The target is a type II toxin-antitoxin system PemK/MazF family toxin from Chloroflexota.

Target sequence: MLERGDIVLARFPFTDRTGTKVRPVLILAEVPGPHRDFLVMFISSQLKQALAGINVILDTAHPAFLRTGLKTASVFKVAKVASLSESLIVGPIGQLDDEMFQVLIGRLVHLLQTGQLPTAD

Starting minibinder: MPVLNFKSKEDFRRYLLDLLENYERFFRSGEMSREEYEWFARQARKMLEALESGKIVVSPYDD

This is the structural model for those sequences.
């Protein structure tokens, strides 16, 4: 069963291009309702797109990196959250360690509560 | 928004096989419980099955 902290491959909704692409996303929560939807956080391999003070980089040297199923150093884009239907999930590939998951949740909650980026310390 | 980009069906197959090897290693080292290992391994095999039967179509990422 998909759980909070799982990293999954997901399809994006239809575009006007041929073919579909899969992207890793982090499961944040199951959305209550008649269908199984999940709140997810987007993951990117474009490290230069990290926003100082909010996004979190997980590099290949991190001891929890291999458990994620990711192939390369990645950015968790804290402000890029969406609700996805279970039908768009191809399958789970790994898990984020609980400590990093809680950091990401804390930053998202701070942004939602205050409208401001978290500060250092 | 960069993603895991799979160049071909064979590239995705190799990735899924590598996942299975990593899960087995985590189980043998005690980093993954038996229940976790069986769950993840089953899901990776389901993805492999879907890939081989054409239910998953691999497309290079376009910008």
């Amino acid at each position: 069963m998909l759980e909070r902290g799982d990293i999954v491959l997901a399809r994006f909704p239809f575009t006007d291009r041929t073919g579909t692409k899969v992207r890793p996303v982090l499961i944040l929560a199951e959305v209550p309702g008649p269908h199984r939807d999940f709140l997810v956080m987007f993951i990117s391999s474009q490290l230069k797109q990290a926003l100082a003070g909010i996004n979190v980089i997980l590099d290949t040297a991190h001891p929890a990196f291999l458990r994620t199923g990711l192939k390369t150093a990645s950015v968790f884009k804290v402000a890029k959250v969406a609700s996805l239907s279970e039908s768009l999930i191809v399958g789970p590939i790994g898990q984020l360690d609980d400590e990093m998951f809680q950091v990401l949740i804390g930053r998202l909650v701070h942004l939602l509560q205050t409208g401001q980026l978290p500060t250092a310390d | 928004m960069p993603v895991l980009n799979f160049k071909s069906k064979e590239d995705f197959r190799r990735y899924l096989l590598d996942l299975l090897e990593n899960y087995e290693r985590f189980f043998r080292s005690g980093e993954m419980s038996r229940e976790e290992y069986e769950w993840f391994a089953r899901q990776a095999r389901k993805m492999l099955e879907a890939l081989e039967s054409g239910k998953i179509v691999v497309s290079p990422y376009d910008d």

Every structure and every effect on binding described here is a computed prediction, plausible but never measured.

What do M1V, P2N and E36S do to the starting binder? The design ranks lower. V1 gains a backbone hydrogen bond to target R23, and N2 stays peripheral. In helix 2, however, serine gives up E36's salt bridge to target R67, and binder M32 loses that arginine too. The missing charge pair is the likeliest cost.

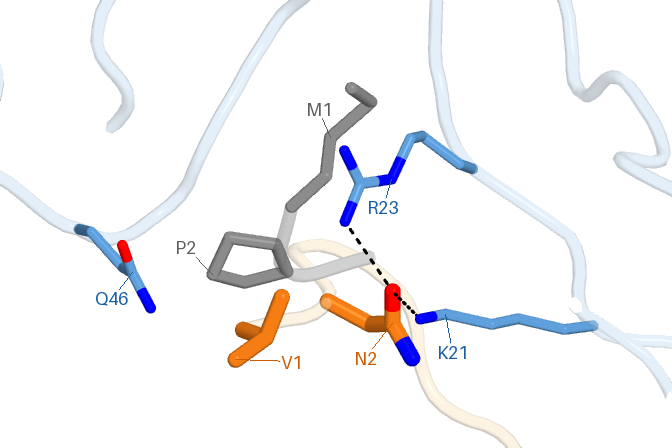
M1V and P2N near target K21, R23 and Q46, with the old binder laid onto the new pose, old side chains in gray, new ones in orange and target residues in blue. The close-ups each come from a single predicted structure, whose polar contacts are dashed; a bond that most other predictions lack is treated as absent in the text.

How about F6Q, R25M, F26H and Q43N? Together they are expected to hurt. Polar Q6 abandons the phenylalanine's contact with target V22, and H26 keeps target L66 but loses R67. M25 has no lasting contact, while N43 still meets target P92. The whole pose shifts, making blame hard to assign.

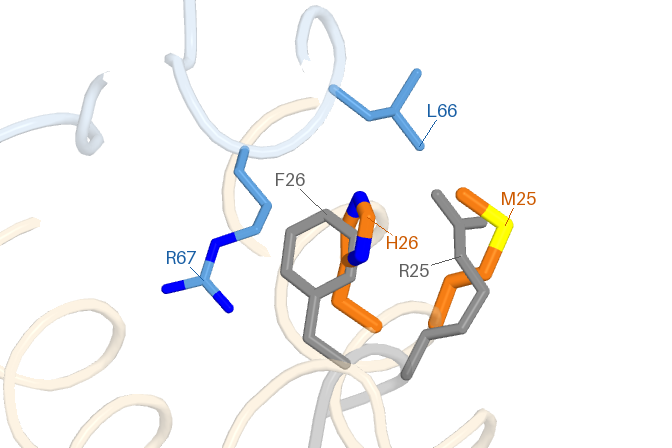
F26H and R25M beside target L66 and R67.

What happens with P2N, V3M, F26H and Q43G? Predicted affinity is far lower, and the binder cannot be placed reliably. Originally, V3 rests against target P24, F26 against L66 and R67, and Q43 against P92. Glycine removes that last side chain and may loosen helix 2, though no mutation is isolated.

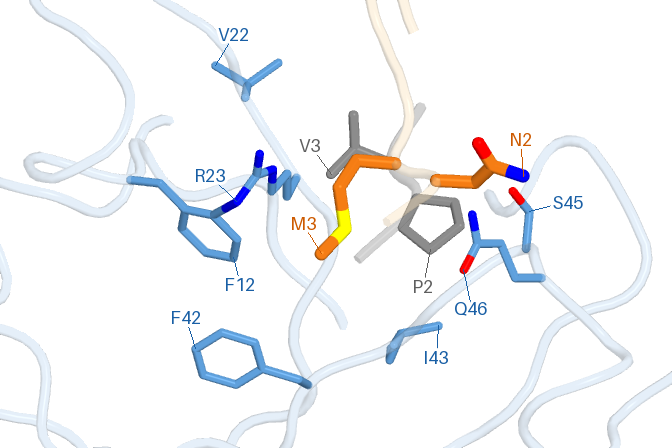
V3M and P2N near target R23, I43, S45 and Q46.

Do L4M and S59G change anything? The pair is predicted to be beneficial and becomes the working design. In the N-terminal loop, methionine keeps leucine's contacts with target L9, P24 and K71 and adds I93, perhaps because its flexible chain reaches farther into this largely hydrophobic patch. G59, like the serine, only grazes target T20.

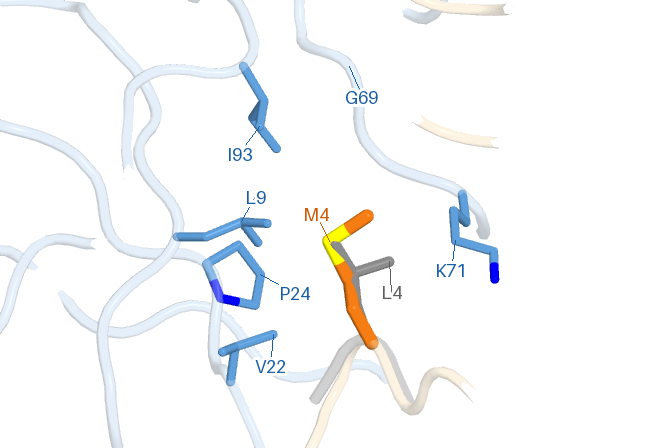
L4M among target L9, P24, K71 and I93.

Where do W39I, I56L and Y61F lead? The design ranks far lower. Isoleucine loses the tryptophan's contacts with target M1, L2 and P92, and F61 loses the tyrosine's packing and backbone hydrogen bonds at target T20 and K21. L56 sits closer against target V90, which apparently cannot compensate.

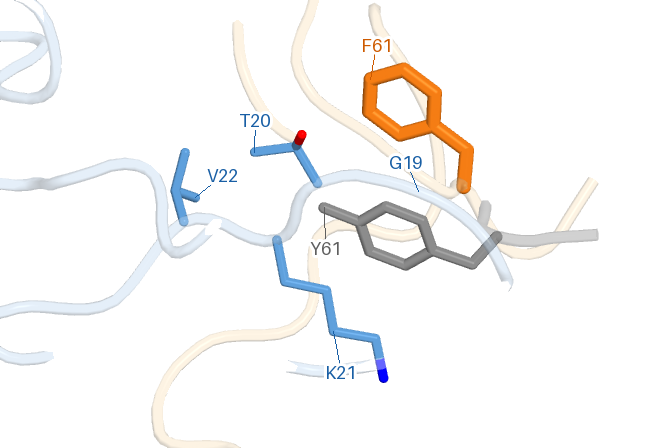
Y61F beside target G19, T20, K21 and V22.

What comes of M1L and F12V? They are predicted to be strongly deleterious, leaving no trustworthy pose. Binder M1 only skims the target, whereas binder F12 in helix 1 leans on target L9. Shrinking that ring to valine plausibly leaves a gap, making it the stronger suspect.

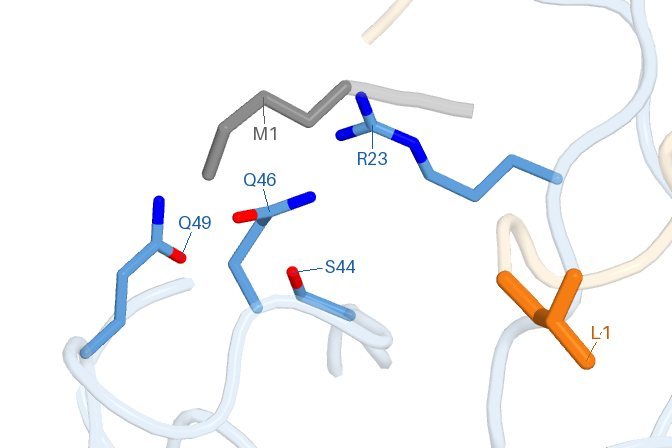
M1L near target R23, S44, Q46 and Q49, with the variant laid onto the earlier design's pose.

How do F26M, F40W and Y61S fare? The set is predicted to be neutral, so the working design stays. M26 preserves the contacts with target L66 and R67. The larger W40 extends from target G94 and Q95 to D6, P92 and I93, while S61 lets go of T20 and K21. Gains may offset losses, but tolerating serine here hints that W39I was the costlier mutation earlier.

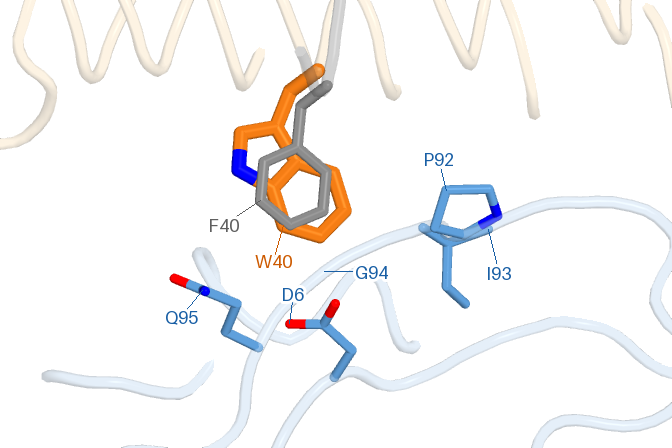
F40W against target D6 and P92 through Q95.

And F40W with N22D? Predicted affinity is about the same, and neither is kept. W40 again covers more surface, but binder F6, W39 and Y61 lose contact with target K71, L2 and T20, respectively. Position 22 makes no stable contact as either residue.

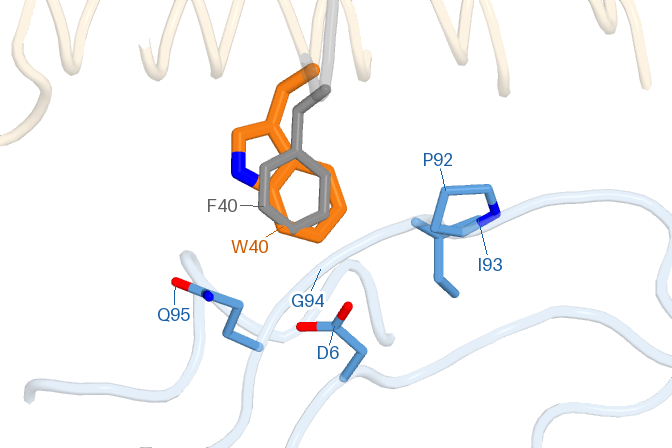
F40W, from the design with N22D, beside target D6 and P92 through Q95.

What about V3A, S8N, N22D and F26M? This combination is superior by the score and becomes the working design. Here D22, in helix 1, meets target L66 and forms a salt bridge with K71. M26 retains target L66 and R67, A3 gives up valine's packing against P24, S44 and S45, and N8 stays off the interface. The charge pair is an attractive explanation, although the same aspartate makes no such bridge in the previous design.

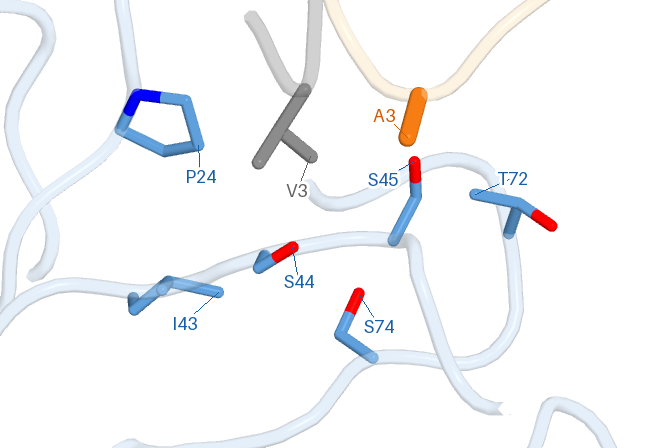
V3A near target P24, S44, S45 and T72.

What follows from M4F, M47I, S53K and Y61F? The design is far inferior by the score. F4 gains target L9 and I93 but loses K71. I47 still meets target V90 and G91, F61 still meets K21, and K53 touches nothing consistently. These modest contact changes do not explain so large a drop.

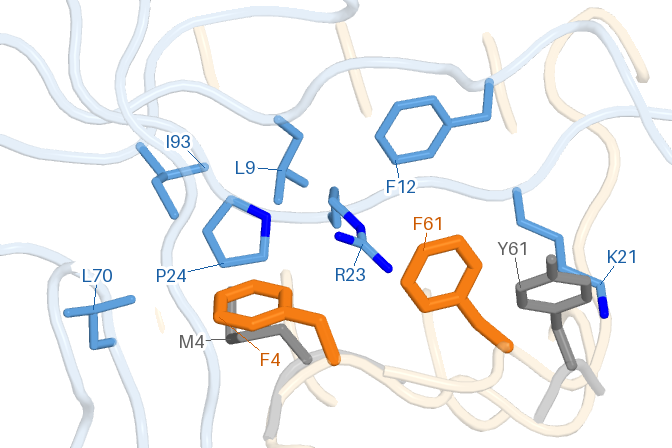
M4F and Y61F with target L9, K21, P24, L70 and I93.

Do F6W, D22T and D62Y make a difference? The ranking is essentially unchanged, and they are set aside. W6 adds target L9 to its V22 contact, and Y62 remains marginal. T22 trades the salt bridge to target K71 for a hydrogen bond, while binder D18 takes up a bridge to that lysine, possibly covering the loss.

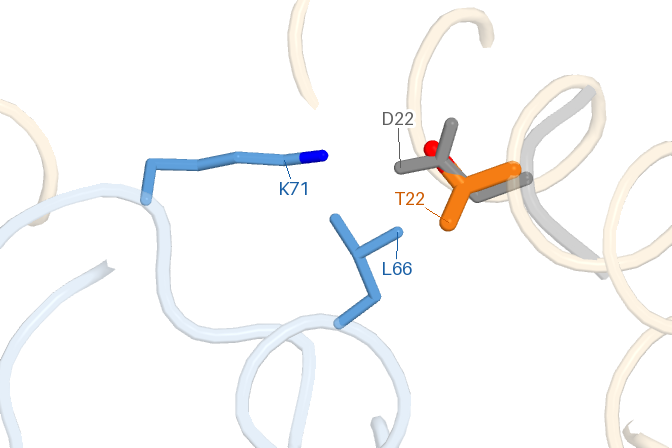
D22T beside target L66 and K71.

How does helix 2 respond to Q43T and M47F? They are expected to hurt badly, and the binder's placement becomes uncertain. Q43 and M47 lie along target V90, G91 and P92. A branched threonine and a rigid ring may fit this strand poorly compared with the long, flexible originals.

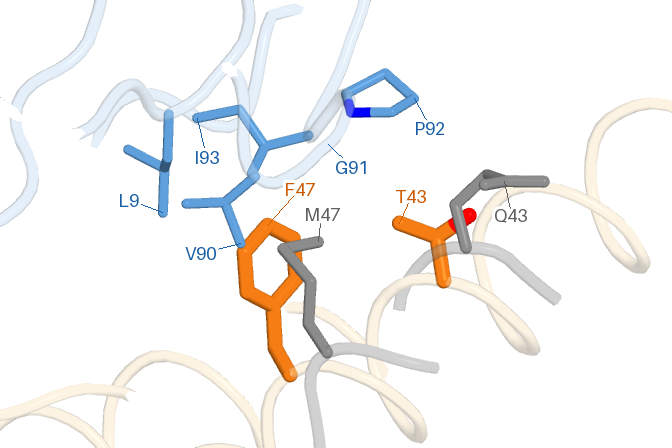
M47F and Q43T along target V90 through I93.

What is the effect of Y15F and E36R? Predicted affinity falls sharply. F15 still touches target K71 and I93 but lacks the hydroxyl that bonds to the backbone of G69. Reversing the charge at 36 breaks the bridge to target R67, and the arginine pairs with target E3 and D6 instead. Those new bridges seem unable to replace what is lost.

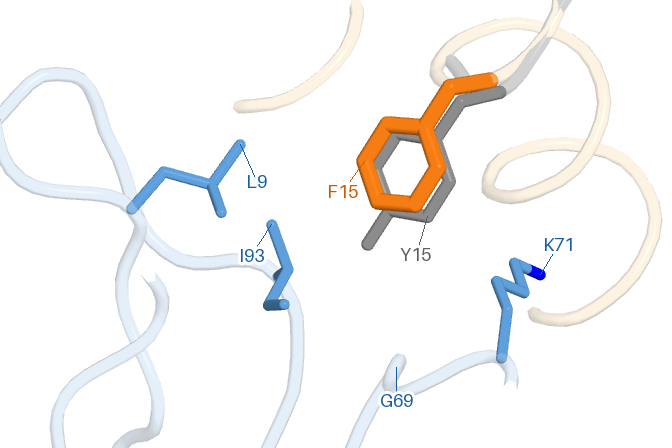
Y15F near target G69, K71 and I93.

What do L19M, Y23V and M26V do in helix 1? The design ranks much lower. M19 keeps target I93, and V26 keeps L66 and R67. V23, however, loses the tyrosine's hydrogen bond to the I93 backbone and leaves the interface. That is the clearest loss, though two valines may also weaken the helix.

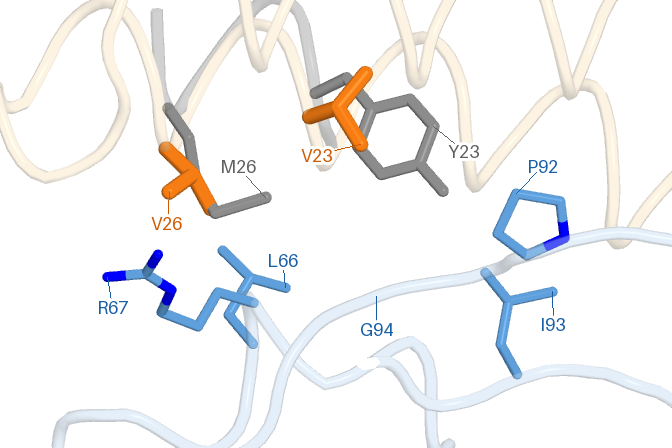
M26V and Y23V with target L66, R67 and I93.

How do A3K, L19A, E36N and K55T turn out? They are predicted to be highly deleterious, with no dependable pose. A3 and K55 make only glancing contacts beforehand, but L19 rests on target I93 and E36 pairs with R67. Removing both the hydrophobic bulk and the charge probably explains the result.

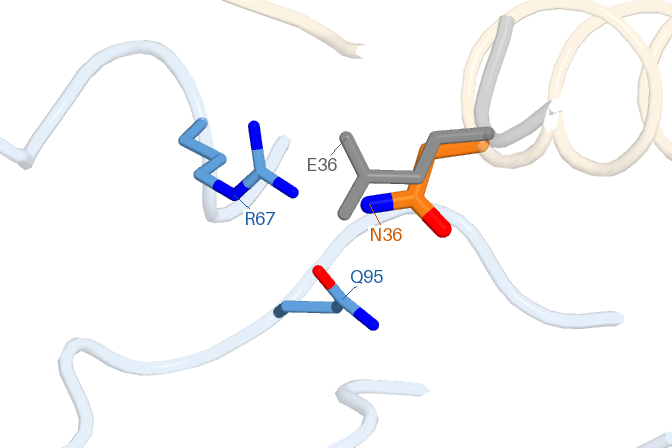
E36N near target R67 and Q95, with the variant laid onto the earlier design's pose.

What happens with F40W, S53A and V57E? The design ranks higher, and all three are kept. W40 adds target P92 to the I93, G94 and Q95 contacts. E57 settles against target G19, where valine only brushed T20, and A53 stays clear. Elsewhere, binder D18 bridges to target K71, Y61 meets R23, and D63 hydrogen-bonds to S44. Since F40W also appears in two neutral designs, it cannot take the credit alone.

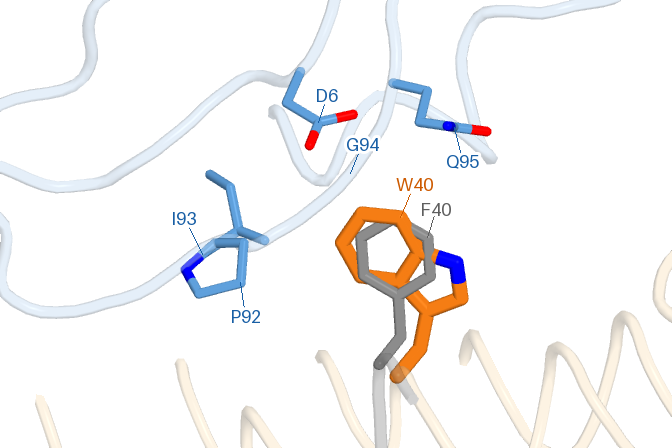
F40W, from the design with S53A and V57E, along target P92 through Q95.

This is the best design overall, ranking far above the start with a confidently predicted interface. It carries V3A, L4M, S8N, N22D, F26M, F40W, S53A, V57E and S59G.

Final sequence: MPAMNFKNKEDFRRYLLDLLEDYERMFRSGEMSREEYEWWARQARKMLEALEAGKIEVGPYDD

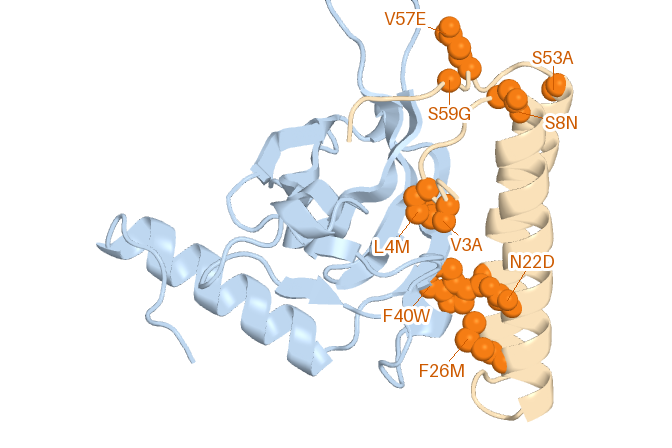
The final complex, with the target in pale blue, the binder in pale orange and side chains that differ from the start as orange spheres.

So what does this target want? Although mutations always come in groups, the predictions favor hydrophobic cover over target L9, P24 and the V90 to Q95 strand. The binder supplies it with flexible methionines at 4 and 47, leucine at 19, and aromatics at 6, 12, 39 and 40, with Q43 lying against target P92. Methionine or phenylalanine at binder position 26 suits target L66 and R67.

Around that surface, the predictions favor binder tyrosines at 15 and 23, bonding to the backbone of target G69 and I93. They also favor acids facing the target's positive charges: E36 for R67, D18 and D22 for K71, and, in the final model, D63 for R23. Avoid removing or reversing the charge at binder position 36, replacing those two tyrosines, shrinking F12, L19 or W39, or substituting Q43 or M47, since every design that does so ranks lower.